# Fitting a minibinder to a nucleotidyltransferase surface

Exposed phenylalanines favor a greasy cover, while arginines, aspartates and glutamates need water or polar partners. This site posed both demands side by side. It lay on a polymerase beta nucleotidyltransferase domain-containing protein from the Parcubacteria group, and an 87-residue minibinder faced it mainly with beta strands.

Target sequence: MSKKILTIAKKLRNYKPKKIILFGSYVNGKINQDSDVDLLIIKDTKQNPYERIPEVRKYLLGSDFAFDILVMTPQEIKRRLLVDDFFIKDIIQNGKVLYEAKK

Starting binder: SIKAKIISEAKERVLKILKSPEFRDGDQEYAGFYMKVDEYTVQALMIKDFDDPDEVYVSIFGKKPGAGIFWKQFLYFFSTGQLIENQ

Here is the predicted structure of the unmutated complex.
């Protein structure tokens, strides 16, 4: 795993997520100069979904990467799995866990 | 673009479901469907907010064999019929 990607996860720990999962091109091996870093961030938050991404982006200022960010609560993840959301299922099954909080 | 085509086709069907009496007035907590657009397998999900009965979270996901991935989120309001893209 790239040291640059690990540095991103380290910066995002200040957001205090429960889990950070890398998915998409950086896991599937089809990387080019225009590839976004795709992140699923699991965070227990009461923010509306459309307000979460700007908050996360504050922690990523100055990065060399373009990010495609998805922020969900543990309850939202659970609900998506119960309704067979194949996108979330794929991320959980095949994504790379960059960070997971002990709780 | 293919992403615009996916969004346009999926949105049309999403709005038809969201505006249906069965979904709008029924006790369903969510609805969803799969479709094919070119090489993409597309999934749309519409999930009613638990706390705010006016809001529905809409997700459109598309995956292409060989790693084409596309994701968009929207917020829909029953009161206005507006579908607003989540950044």
């Amino acid at each position: 795993m790239s040291k640059k990607i690990l540095t991103i996860a380290k910066k995002l720990r200040n957001y205090k997520p429960k889990k950070i999962i890398l998915f998409g091109s950086y896991v599937n091996g089809k990387i080019n100069q225009d590839s976004d870093v795709d992140l699923l961030i699991i965070k227990d938050t009461k923010q509306n979904p459309y307000e979460r991404i700007p908050e996360v982006r504050k922690y990523l200022l100055g990065s060399d990467f373009a990010f495609d960010i998805l922020v969900m609560t543990p309850q939202e993840i659970k609900r998506r799995l119960l309704v067979d959301d194949f996108f979330i299922k794929d991320i959980i099954q095949n994504g790379k866990v960059l960070y997971e909080a002990k709780k | 673009s293919i992403k615009a085509k996916i969004i346009s086709e999926a949105k049309e069907r999403v709005l038809k479901i969201l505006k249906s009496p069965e979904f709008r007035d029924g006790d369903q907590e969510y609805a969803g469907f799969y479709m094919k657009v070119d090489e993409y397998t597309v999934q749309a999900l519409m999930i009613k907010d638990f706390d705010d009965p006016d809001e529905v979270y809409v997700s459109i996901f598309g995956k292409k064999p060989g790693a084409g991935i596309f994701w968009k989120q929207f917020l829909y309001f029953f009161s206005t019929g507006q579908l607003i893209e989540n950044q």

All structures and outcomes here were computed, and none was confirmed by experiment. Each design made one or more changes to the template, meaning the best binder up to that point.

## 1. p.Tyr57Gln and p.Trp71Ala

In the starting binder, Tyr57 on strand 3 rested against target Pro49, and Trp71 on strand 4 covered target Leu70, Met72 and Phe87. With both replaced, the binder was predicted to hold more loosely. No reliable bound arrangement emerged, and this design alone could not separate the two changes.

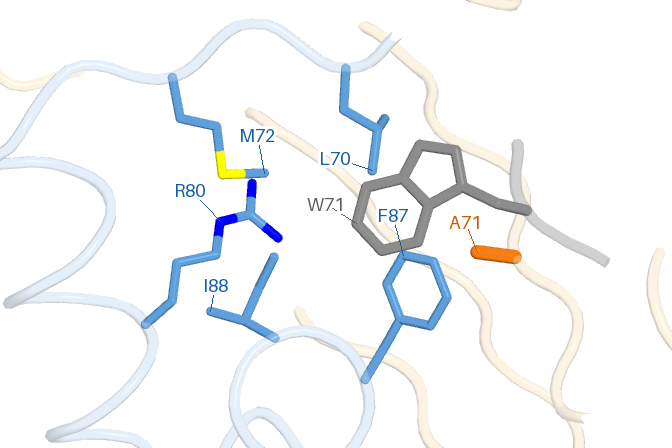
The p.Trp71Ala change, with the old side chain gray, the new one orange, and target residues including Leu70, Met72 and Phe87 blue. In every panel, a dashed line is a polar contact in that particular model; only those that persist from model to model count as bonds in the text.

## 2. p.Tyr57Gln

This design replaced only the tyrosine that lay on target Pro49. It was the stronger binder in the prediction and became the template. Gln57 hydrogen-bonded to target Glu76 and Arg80, suggesting that an amide suited this charged patch. The comparison also pointed to p.Trp71Ala as the harmful half of design 1.

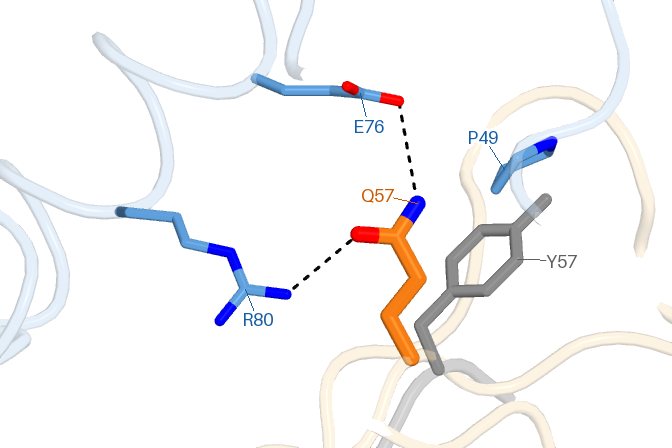
The p.Tyr57Gln change beside target Pro49, Glu76 and Arg80.

## 3. p.Lys48Ile

Binder Lys48, on strand 2, made a backbone hydrogen bond to target Arg79. Isoleucine here was expected to compromise binding severely, and the variant could not be placed with confidence. Isoleucine can form the same backbone bond, so that contact did not explain the loss.

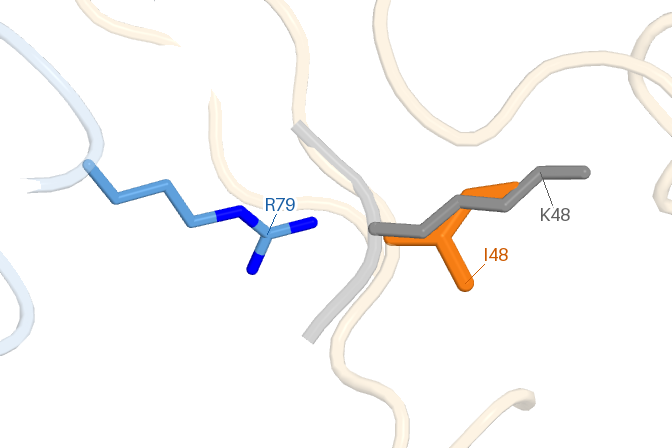
The p.Lys48Ile change near target Arg79, overlaid on the template's pose.

## 4. p.Gln57Arg

Arginine replaced the glutamine that bonded to target Glu76 and Arg80. Predicted binding was about as tight as before, so the template kept Gln57. Arg57 touched target Pro49 and formed a salt bridge with Glu76, but repulsion from the target's nearby Arg52 and Arg80 may have cancelled any benefit.

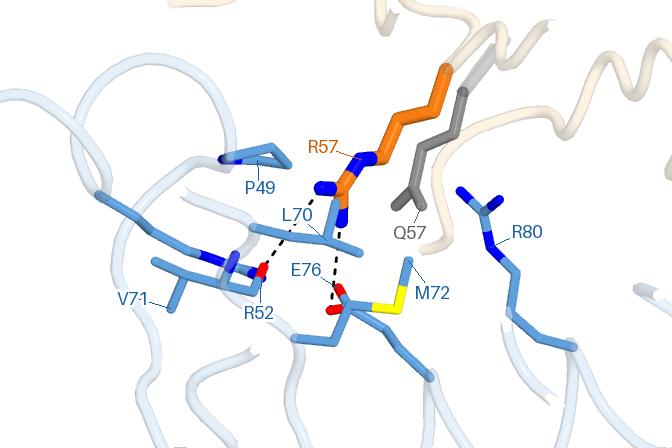
The p.Gln57Arg change among target Pro49, Arg52, Glu76 and Arg80.

## 5. p.Gln43Arg and p.Ile47Trp

Both changes fell on strand 2. Binder Gln43 hydrogen-bonded to the backbone of target Asp84 and Phe86, while binder Ile47 lay against target Arg79 and Arg80. The variant was modelled as a much weaker binder, with no dependable placement. Lost hydrogen bonds or crowding by the larger side chains could have been responsible.

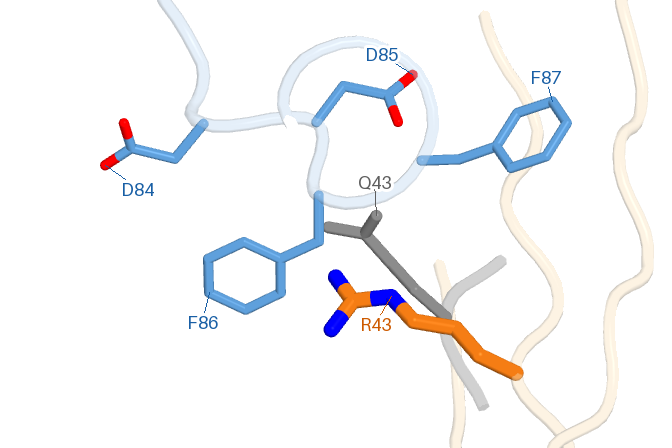
The p.Gln43Arg change beside target Asp84, Asp85, Phe86 and Phe87.

## 6. p.Gln43Arg and p.Phe61Ile

Here the same glutamine was replaced along with Phe61 on strand 3, whose ring met target Phe86 and Phe87. The pair was predicted to damage binding badly, and the complex was again uncertain. Suspicion fell on the change shared with design 5, although neither design isolated it.

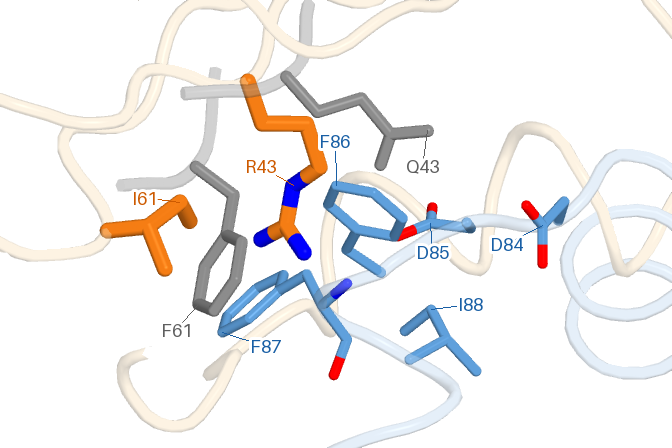
The p.Gln43Arg and p.Phe61Ile changes near target Asp84 through Ile88, overlaid on the template's pose.

## 7. p.Ile84Phe and p.Glu85Phe

Binder Ile84 and Glu85, on strand 5, had no consistent contact with the target. With phenylalanine at both, computed binding was far looser, and no trustworthy complex formed. The contacts offered no explanation, though two bulky rings might have disturbed the binder's own sheet.

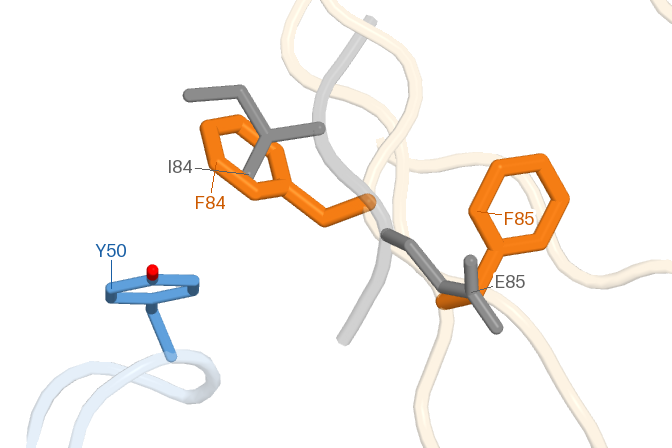
The p.Ile84Phe and p.Glu85Phe changes near target Tyr50, overlaid on the template's pose.

## 8. p.Ile47Phe

Phenylalanine replaced the strand 2 isoleucine that rested on target Arg79 and Arg80. This variant was predicted to be much the stronger binder and became the template.

Phe47 kept both contacts and also reached target Val83. Arginine has a greasy stem and a flat head, so a ring plausibly covered this helix better. Among other shifts, binder Asp51 gained a salt bridge to target Lys46, binder Lys63 lost one to target Asp90, and binder Gln57 gave up its bond to target Arg80.

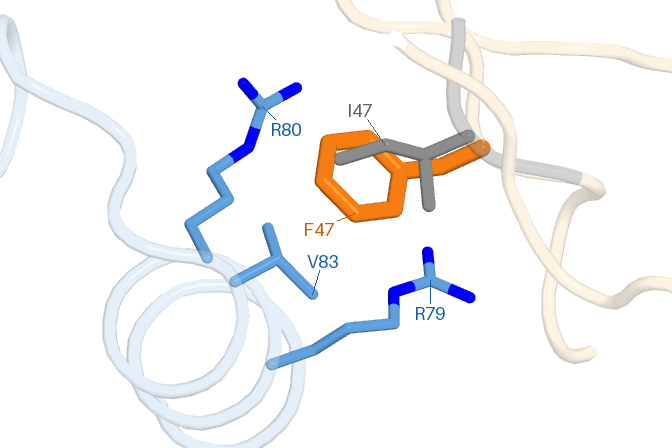
The p.Ile47Phe change beside target Arg79, Arg80 and Val83.

## 9. p.Gly68Pro

Binder Gly68 sat in a loop with no regular partner on the target. Proline was expected to improve binding, and it was carried forward. Pro68 only grazed target Asn28, which hardly accounted for the gain. Proline restricts backbone motion, so it may have steadied the loop carrying binder Ile69.

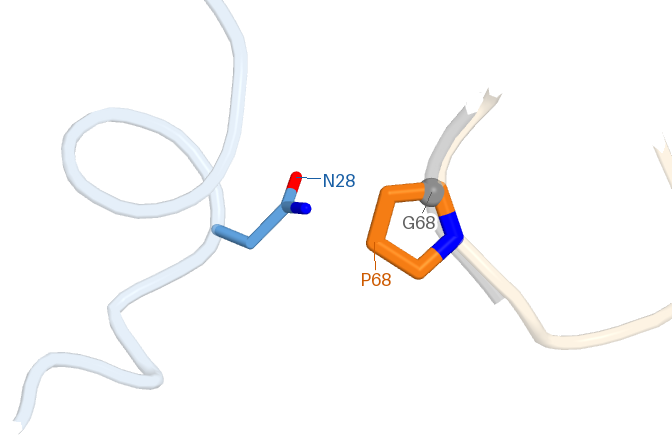
The p.Gly68Pro change near target Asn28.

## 10. p.Trp71Met

In this template, binder Trp71 spanned target Phe23, Asp68, Leu70 and Phe87. With methionine there, the modelled grip was far looser. Met71 reached only target Leu70 and Phe87. Together with the earlier alanine, this suggested that the patch needed the breadth of the indole ring as well as its greasiness.

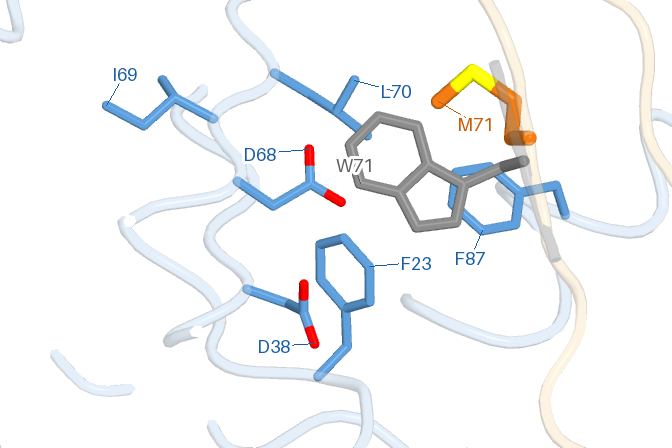
The p.Trp71Met change among target Phe23, Asp68, Leu70 and Phe87.

## 11. p.Glu55Asn

Binder Glu55, on strand 3, hydrogen-bonded to target Asn48. The asparagine variant was computed to be neither clearly stronger nor weaker, and the template stood. Asn55 merely brushed target Pro49, so the lost bond had probably been worth little, as is common where water competes.

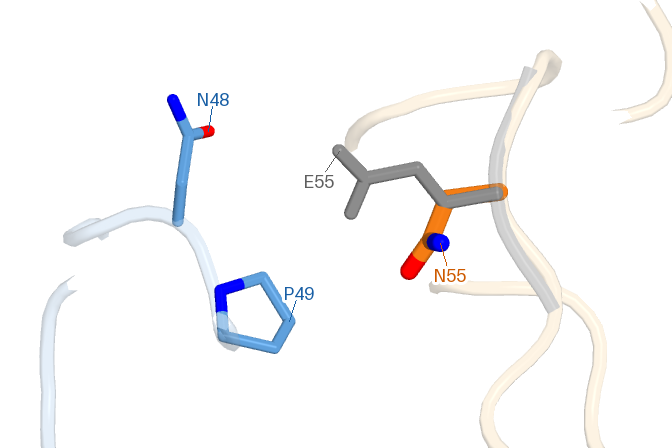
The p.Glu55Asn change beside target Asn48 and Pro49.

## 12. p.Asp49Lys

Asp49, in a binder loop, lay close to the similarly negative target Glu76. Reversing its charge was predicted to impair binding greatly.

Lys49 made no salt bridge and only skimmed target Asn48 and Pro49. Binder Phe50 and Gln57 both lost contacts with target Glu76, and binder Asp51 lost its bridge to target Lys46. The aspartate may have held the loop in a shape that served its neighbors.

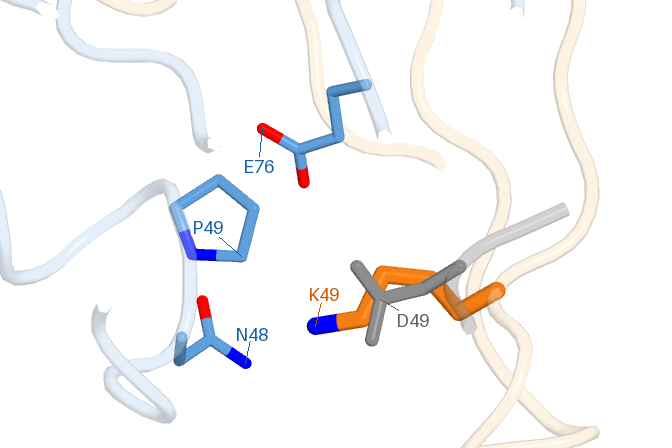
The p.Asp49Lys change near target Asn48, Pro49 and Glu76.

## 13. p.Phe47Leu and p.Ile69Lys

Binder Phe47 covered target Arg79, Arg80 and Val83, while the binder's loop residue Ile69 leaned on target Phe86, Phe87 and Asp90. With both changed, predicted binding was looser.

Leu47 retained only target Arg80, and Lys69 traded its packing for a salt bridge with target Asp90. Binder Ser59 also lost its hydrogen bond to target Arg80. The new charge pair apparently did not repay these losses, though neither change could be blamed alone.

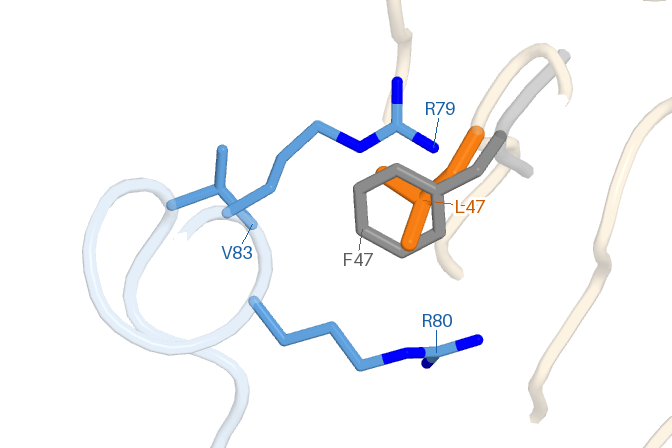
The p.Phe47Leu change beside target Arg79, Arg80 and Val83.

## 14. p.Asp49Phe

This design exchanged the aspartate near target Glu76 for an uncharged ring. It was modelled as the weaker binder. Phe49 settled against target Asn48 and Pro49, but binder Phe50 left target Gln75 and Glu76, and binder Asp51 again lost its salt bridge. Two very different replacements had unsettled the same neighbors, supporting a structural role for Asp49.

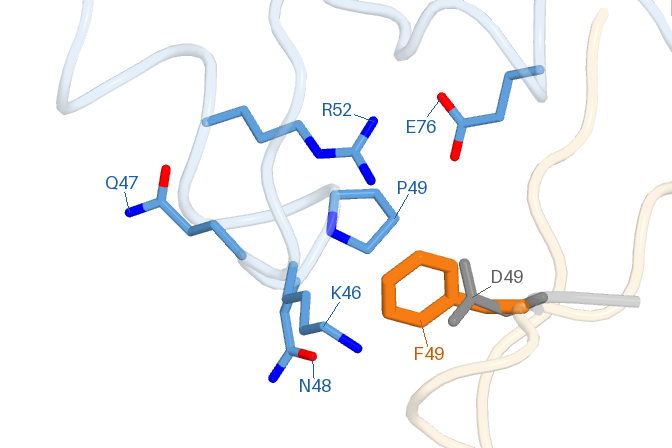
The p.Asp49Phe change among target Lys46, Asn48, Pro49 and Glu76.

## 15. p.Gln43Ile

Binder Gln43, which bonded to the backbone of target Asp84 and Phe86, was now changed alone. Isoleucine was expected to undermine binding severely, and no credible docking remained. Its side chain cannot make hydrogen bonds, so it likely left the target loop's backbone without a partner.

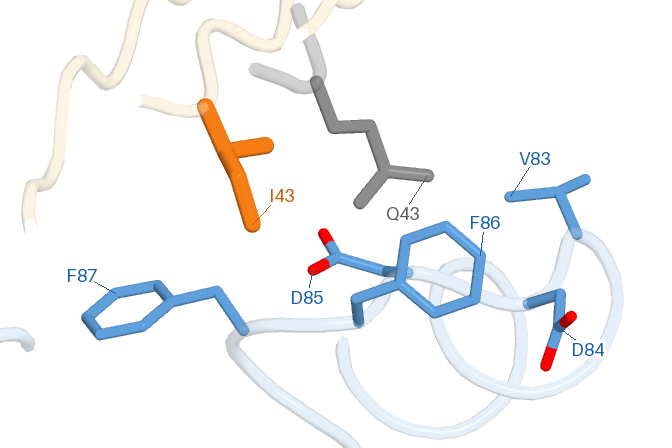
The p.Gln43Ile change beside target Val83 through Phe87.

## 16. p.Phe47Asn

A small amide replaced the binder ring lying across target Arg79, Arg80 and Val83. The variant was predicted to bind far more loosely, and its position on the target was unclear. Asparagine was probably too short and polar to cover the helix as phenylalanine had.

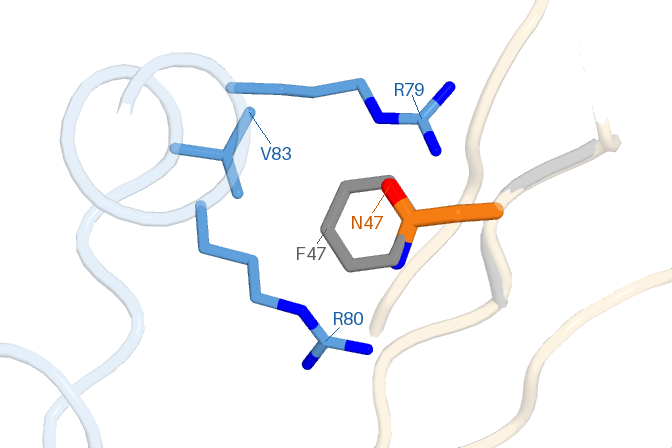
The p.Phe47Asn change near target Arg79, Arg80 and Val83, overlaid on the template's pose.

## 17. p.Glu55Leu and p.Phe61Ala

On binder strand 3, Glu55 bonded to target Asn48, and Phe61 touched target Asp85, Phe86 and Phe87. The double variant was computed to be the stronger binder and became the template.

Leu55 nestled against target Pro49, Ala61 still reached both target phenylalanines, and binder Phe77 took over from binder Ile84 against target Tyr50. Better nonpolar packing at 55, less crowding at 61, or both might have helped.

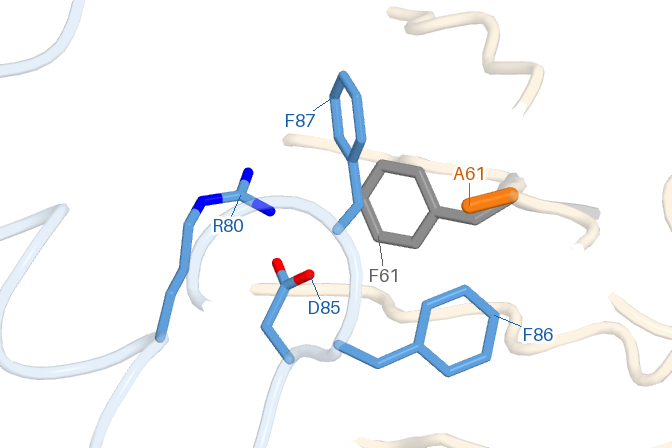
The p.Phe61Ala change among target Arg80, Asp85, Phe86 and Phe87.

## What the predictions favored

Design 17 was the best overall, with far better predicted binding than the start. It carried p.Ile47Phe, p.Glu55Leu, p.Tyr57Gln, p.Phe61Ala and p.Gly68Pro.

Final binder: SIKAKIISEAKERVLKILKSPEFRDGDQEYAGFYMKVDEYTVQALMFKDFDDPDLVQVSIAGKKPGAPIFWKQFLYFFSTGQLIENQ

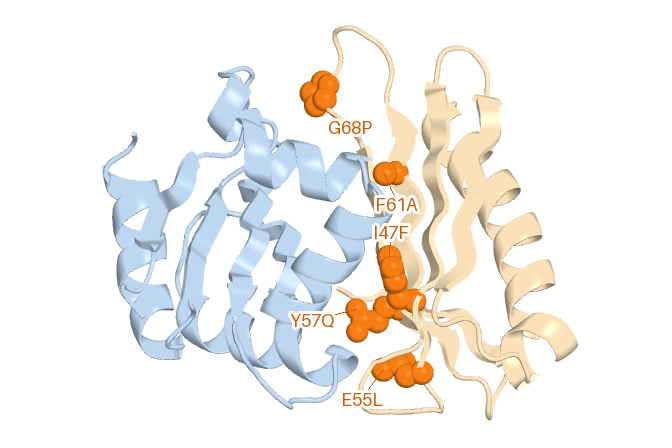
The whole final complex, with the target pale blue, the binder pale orange, and side chains that differ from the start as orange spheres.

The predictions favored a binder with two aromatic anchors: Phe47 across target Arg79, Arg80 and Val83, and Trp71 over target Phe23, Asp68, Leu70 and Phe87. They also favored well-placed polar groups, with binder Gln43 meeting the backbone of target Asp84 and Phe86, and glutamine or arginine at binder position 57 engaging target Glu76. Proline was preferred to glycine at binder position 68, and leucine at 55 with alanine at 61 was preferred as a pair.

The same predictions argued against shrinking either anchor, putting isoleucine at binder position 43 or 48, or placing phenylalanines at both 84 and 85. They also favored keeping binder Asp49 despite its like-charged neighbor on the target, since both replacements cost the surrounding loop some of its contacts.